# Fitting a nanobody to the strands and loops of a phage protein

The site on this phage protein mixes oily side chains with acidic ones, spread over strands and loops. Covering the oily parts releases water, but burying a polar group costs energy unless it finds a new partner. A binder, here a 125-residue nanobody, has to manage both.

Target sequence: MLTTVYLILSICNGHSCDFKGLEEFTGSKENAIQVCQIARQDYPASDDIQCYFKTEDSDGVYFDSVDGQYEIIIDKD

Starting nanobody: DVQLVESGGGLVQPGGSLRLSCAASGFTFTDNLMGWFRQAPGKEREFIGAISWSGRVRYYAISERGRFTISRDNSKNTLYLQMNSLRPEDTAVYYCAAARSDYIRVTNPDDYDYWGQGTLVTVSS

All structures and binding effects described here are computed, and none is measured. Numbering runs sequentially along each chain, without an antibody scheme. Each variant mutates the best nanobody so far, called the template, and is compared with it.

## 1. R56S

Q: In CDR2, R56 pairs backbones with target D75, adds a side-chain hydrogen bond and rests against it. What does serine do here?

A: Computed binding is about the same. S56 keeps only the backbone pairing, which suggests that the long side chain contributes little.

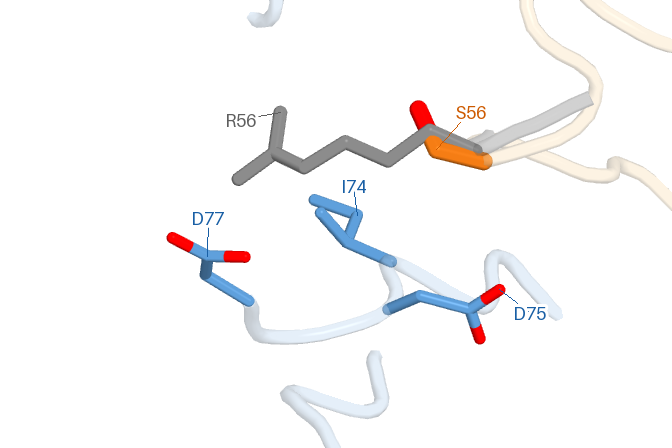
R56S near target I74, D75 and D77, with the old side chain gray, the new one orange and target residues blue. In every panel, a dashed line is a polar contact in that particular model; a bond that most other predictions lack is treated as absent in the text.

## 2. R56K

Q: What if the same arginine, bonded to target D75, becomes lysine?

A: The predicted effect is negligible. K56 retains the backbone pairing and packing and forms a salt bridge with target D77, apparently for no net gain.

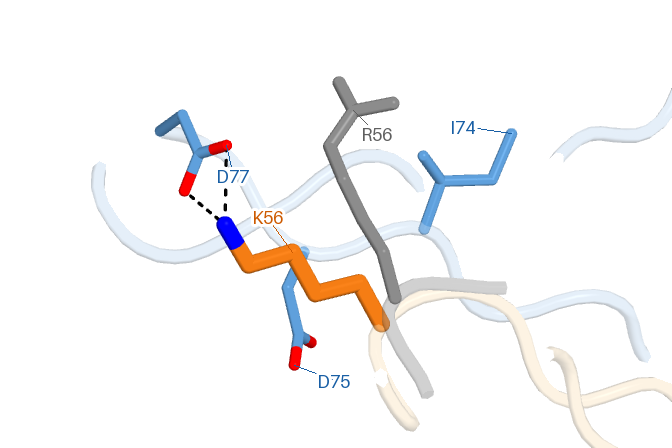
R56K with target I74, D75 and D77.

## 3. Y103M

Q: Y103 in CDR3 lies against target I11, C12 and N13. How does methionine compare?

A: The two are about level by the score. M103 covers the same residues, though binder V106 loses touch with target I11. A flexible hydrophobic chain seems able to stand in for the ring.

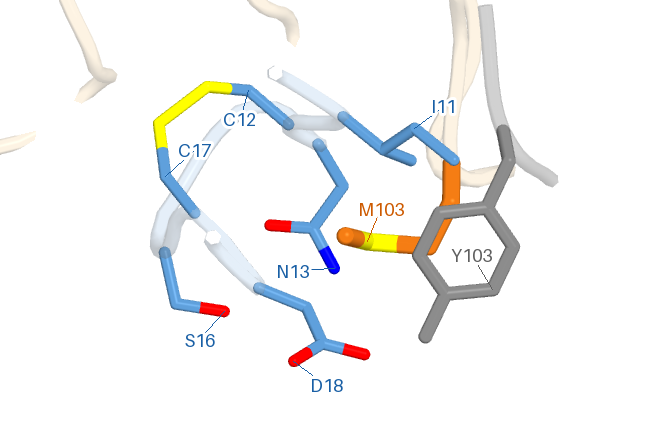
Y103M with target residues including I11, C12 and N13.

## 4. T30Q

Q: T30 in CDR1 has no lasting contact with the target. What happens with the longer glutamine?

A: Computed binding hardly moves. Q30 finds no steady partner either. Elsewhere, binder R65 gains a salt bridge to target D64, and binder V106 leaves target I11.

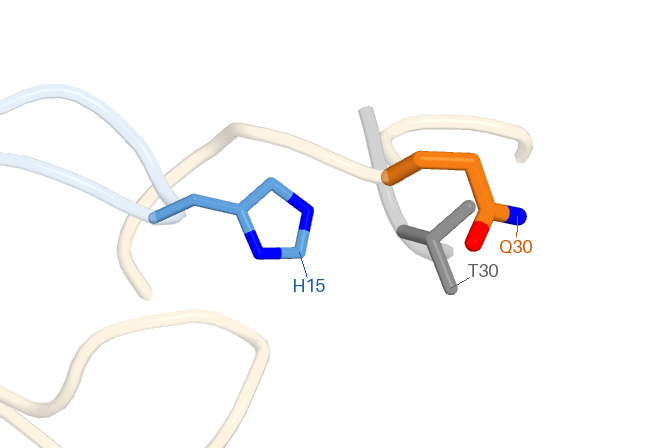
T30Q with target H15.

## 5. R56L

Q: How does leucine fare in place of R56, the partner of target D75?

A: It is predicted to impair binding, so the starting design remains the template. No reliable bound arrangement emerges. Since serine and lysine are tolerated, this acidic neighborhood may prefer a polar side chain.

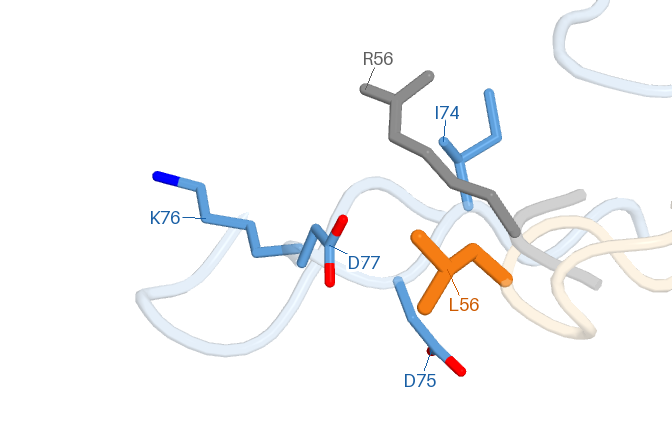
R56L with target I74, D75, K76 and D77.

## 6. T107L

Q: T107 in CDR3 sits against target D48, hydrogen bonding through both backbone and side chain. What follows from a change to leucine?

A: Computed binding goes up sharply, and this variant becomes the template. L107 keeps the backbone bond and nestles against target D47, D48 and Y70, while binder V106 gains a backbone pairing with target S10. Reaching the aromatic ring with a larger nonpolar group probably outweighs the lost hydroxyl bond.

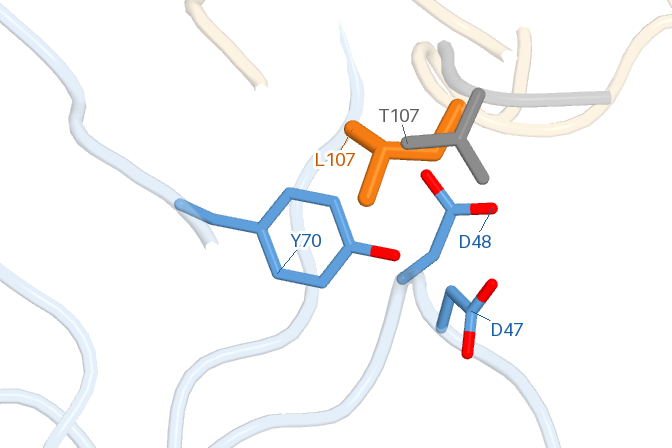
T107L with target D47, D48 and Y70.

## 7. Y59R and R105K

Q: Y59 in CDR2 contacts target F19 and I72, and R105 in CDR3 leans on target D48. What if they become arginine and lysine, respectively?

A: The pair is expected to hurt badly, and the nanobody can no longer be placed with confidence. Putting a charge against hydrophobic residues is a plausible cause, but neither mutation is tested alone.

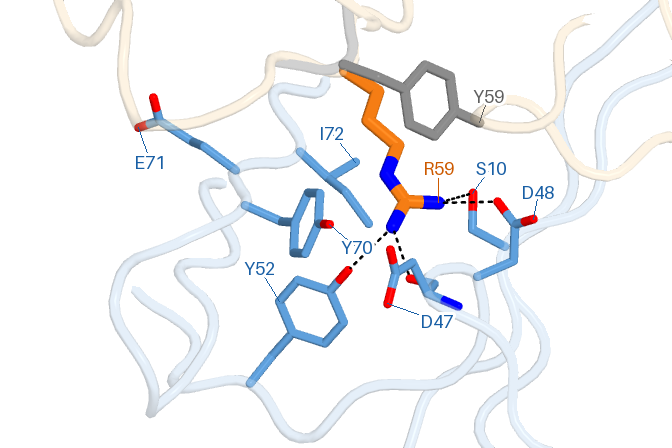
Y59R with target residues including S10, Y70 and I72.

## 8. W53G and D102S

Q: W53 in CDR2 pairs backbones with target G14 and both touches and hydrogen bonds to H15. D102 in CDR3 only grazes target C12 and N13. What do glycine at 53 and serine at 102 bring?

A: This variant is far superior by the score, and both mutations carry forward. Binder T30, D31, G53 and S54 gain hydrogen bonds from their backbones to target H15, and the G14 pairing persists. S102 stays peripheral, while binder R58, Y59 and Y103 each shed some packing. Removing the bulky ring may let the target loop settle closer, although the credit cannot be divided between the mutations.

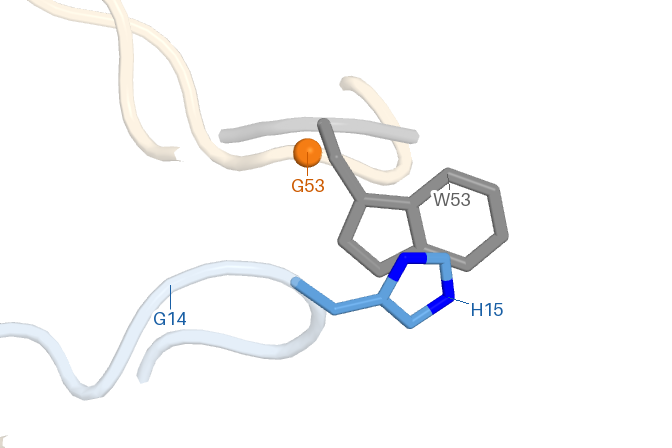
W53G with target G14 and H15.

## 9. Y59P

Q: In this template, Y59 rests on target I72. What does proline do in its place?

A: Computed binding goes down steeply, with no dependable model of the complex. Proline removes the aromatic ring and may distort the stretch where binder R58 and Y60 pair with a target strand.

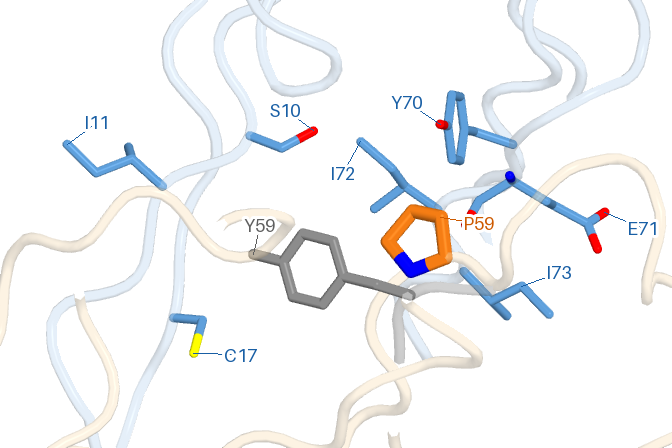
Y59P laid onto the earlier design's pose, with target residues including Y70, E71, I72 and I73.

## 10. S102G

Q: S102 makes only glancing contact with target C12 and N13. Does a change to glycine matter?

A: It is expected to hurt. G102 brushes those residues and target G14. Binder Y59 gains a hydrogen bond to target S10, while the binder's S54 side chain loses its bond to target H15. Glycine might loosen CDR3, but the local contacts give no clear explanation.

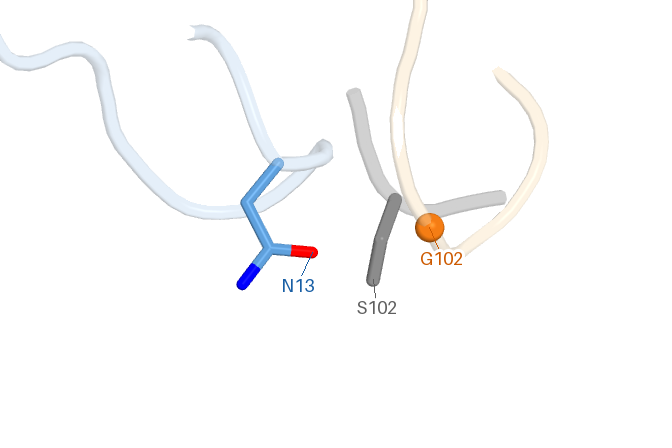
S102G near target N13, with the old binder laid onto the new pose.

## 11. V106H

Q: V106 in CDR3 presses against target C12. How does histidine fare there?

A: The variant is far inferior by the score. H106 only skims target S10 and C12, and the side-chain bond from binder S54 to target H15 disappears. The larger, polar ring probably fits poorly where valine makes a compact hydrophobic contact.

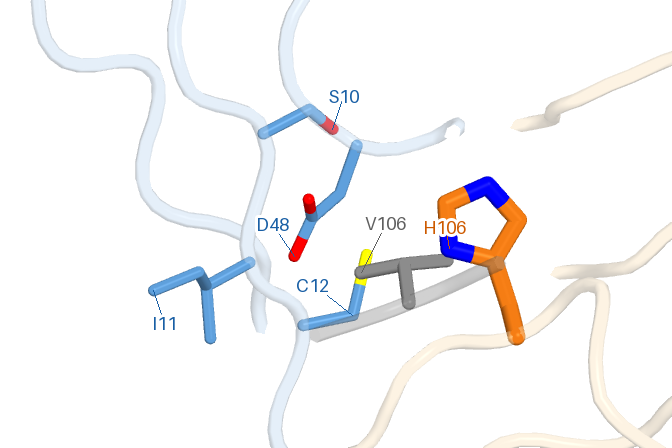
V106H with target S10, I11, C12 and D48.

## 12. D31Q and S54R

Q: D31 in CDR1 and S54 in CDR2 both pair backbones with target H15, and the serine hydroxyl bonds to it too. What about glutamine at 31 and arginine at 54?

A: Together they are predicted to impair binding greatly. Q31 keeps its pairing, but R54 scarcely reaches target H15 and S16. Binder T30 also loses its bond to H15, though binder R58 regains contact with target I73. Arginine may be too large for this spot, but its effect is not isolated.

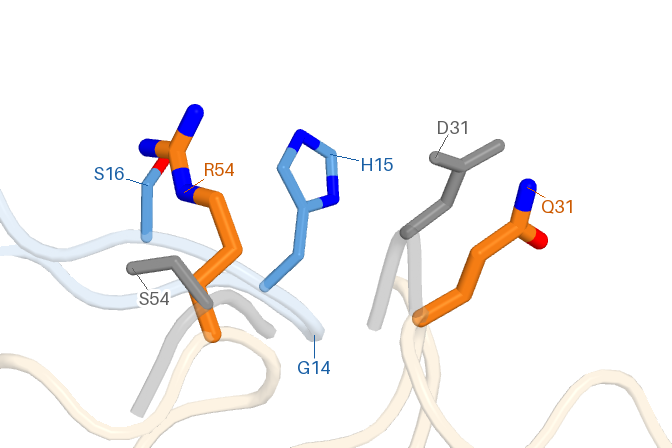
D31Q and S54R with target G14, H15 and S16.

## 13. D31I

Q: What if D31, with its backbone bond to target H15, alone changes to isoleucine?

A: Computed binding goes down. I31 has no stable contact, and binder T30 also lets go of target H15. A branched, oily side chain may shift this part of CDR1 out of hydrogen-bonding position.

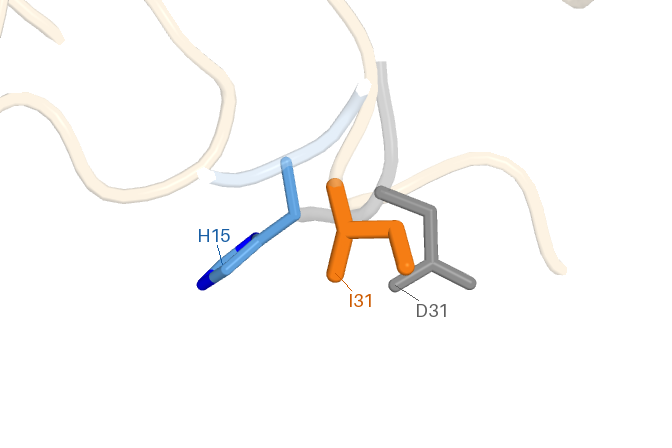
D31I with target H15.

## 14. R105L and L107V

Q: Within CDR3, R105 now lightly touches target D48, and L107 lies on target Y70. What happens with leucine at 105 and valine at 107?

A: The combination is expected to hurt a great deal. Yet L105 packs against target D48, V107 still meets Y70, and binder Y59 gains contacts with target S10 and F19. These contacts do not account for the drop.

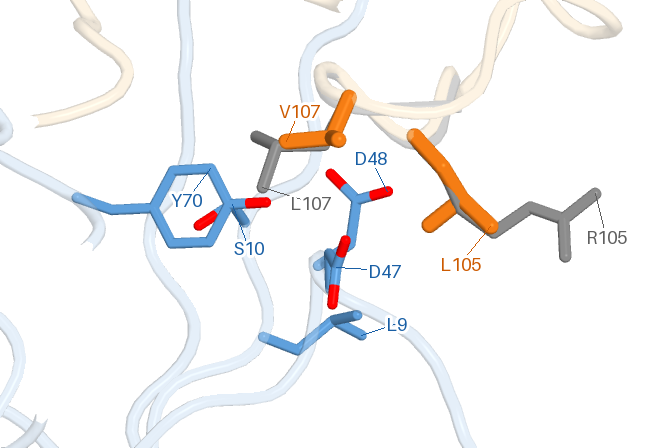
R105L and L107V with target L9, S10, D47, D48 and Y70.

## 15. G53S and G55I

Q: In CDR2, G53 pairs backbones with target G14 and H15, while G55 just grazes target D75. How do serine at 53 and isoleucine at 55 compare?

A: By the score, they are much inferior. S53 bonds to target G14, but binder positions 30, 31, 53 and 54 all lose their backbone bonds to H15. I55 stays marginal, and binder Y59 picks up target F19. Either new side chain could disturb a turn that relies on glycine's small size and freedom.

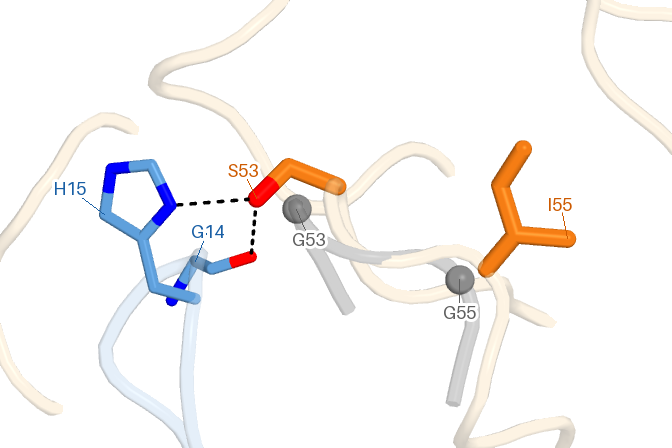
G53S and G55I with target G14 and H15.

## 16. R56N

Q: R56 now has a salt bridge to target D77 alongside its hydrogen bonds to D75. What does asparagine change?

A: Predicted binding is essentially unchanged, and the template keeps arginine. N56 holds just the backbone pairing with target D75, again suggesting that the positive charge is optional.

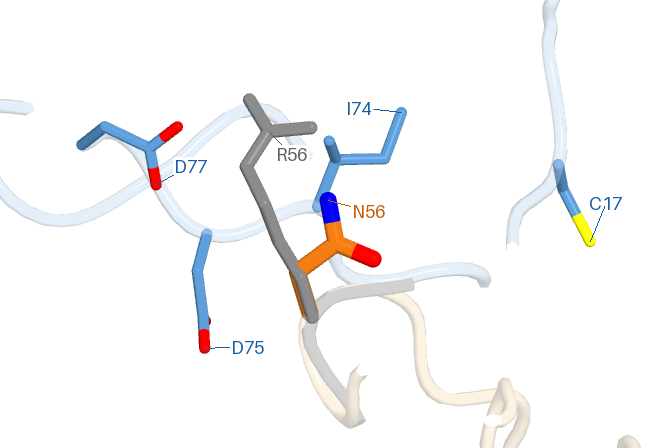
R56N with target C17, I74, D75 and D77.

## 17. N32Y

Q: N32 in CDR1 sits at the fringe of target G14. What is the effect of tyrosine?

A: It is predicted to improve binding and joins the template. Y32 itself only brushes target G14 and H15, but binder S101 gains a backbone pairing with target N13. The ring may act indirectly, by steadying the neighboring CDR3.

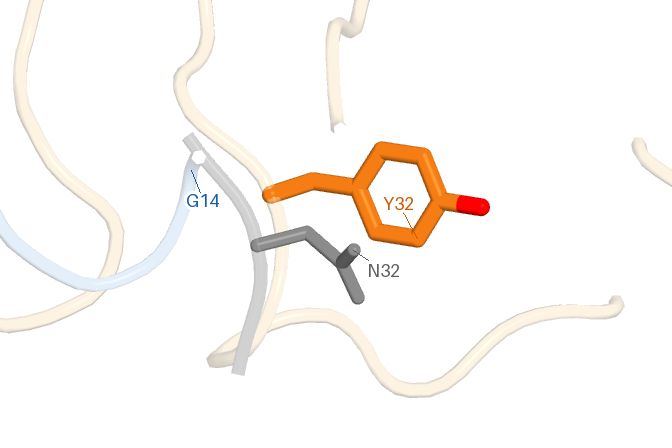
N32Y with target G14.

## 18. T30S and L33A

Q: In CDR1, the T30 backbone bonds to target H15, while L33 covers target C12 and G14 and pairs backbones with G14. What do serine at 30 and alanine at 33 do?

A: Computed binding falls a long way. S30 keeps its bond, but A33 retains only the C12 contact. Binder Y59 leaves target C12, and binder S101 loses target N13. Shrinking the leucine plausibly leaves a gap, though T30S may contribute.

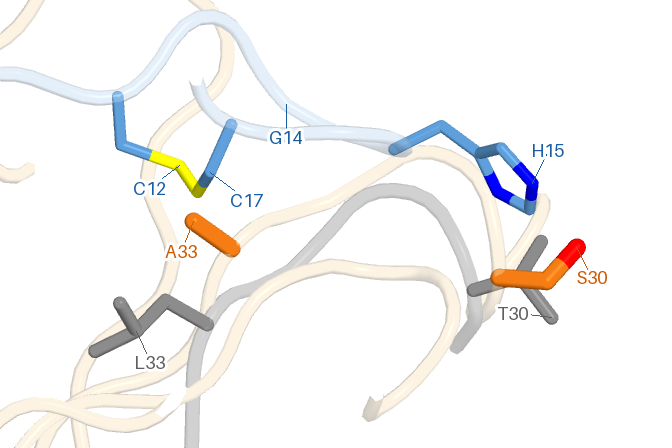
T30S and L33A with target C12, G14, H15 and C17.

## The top-ranked design

The best design is variant 17, which carries N32Y, W53G, D102S and T107L. Its computed binding is far above that of the start, and its interface is predicted with confidence.

Final sequence: DVQLVESGGGLVQPGGSLRLSCAASGFTFTDYLMGWFRQAPGKEREFIGAISGSGRVRYYAISERGRFTISRDNSKNTLYLQMNSLRPEDTAVYYCAAARSSYIRVLNPDDYDYWGQGTLVTVSS

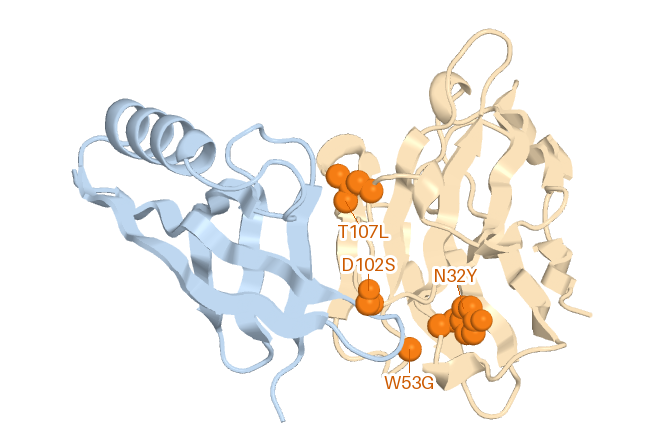
The whole final complex, with the target pale blue, the binder pale orange and side chains that differ from the start as orange spheres.

## What this target wants

The predictions favor a binder that matches backbone to backbone. Binder R56, R58, Y60 and I62 run along target D75, I73, E71 and Q69. Binder positions 30, 31, 33, 53 and 54 hold the target loop at G14 and H15, while binder S101 and I104 pair with target N13 and C12. Around that loop, the favored binder residues are small G53, S54 and G55, aspartate at 31 and tyrosine at 32, although the evidence for the small ones comes from paired mutations.

Hydrophobic side chains complete the modelled interface: binder L33 and V106 on target C12, binder V57 on target C17, F19 and I74, and binder Y59 and L107 on target Y70. Leucine in place of threonine at 107 gives the largest predicted gain from a lone mutation. Binder position 56 accepts every polar residue tried, and its salt bridge appears dispensable.

The predictions argue against leucine at binder position 56, proline at 59, isoleucine at 31, glycine at 102 and histidine at 106. Less certainly, because these changes come in pairs, they also disfavor a charge at 59, a shorter side chain at 33 or 107, and added bulk at 53 to 55.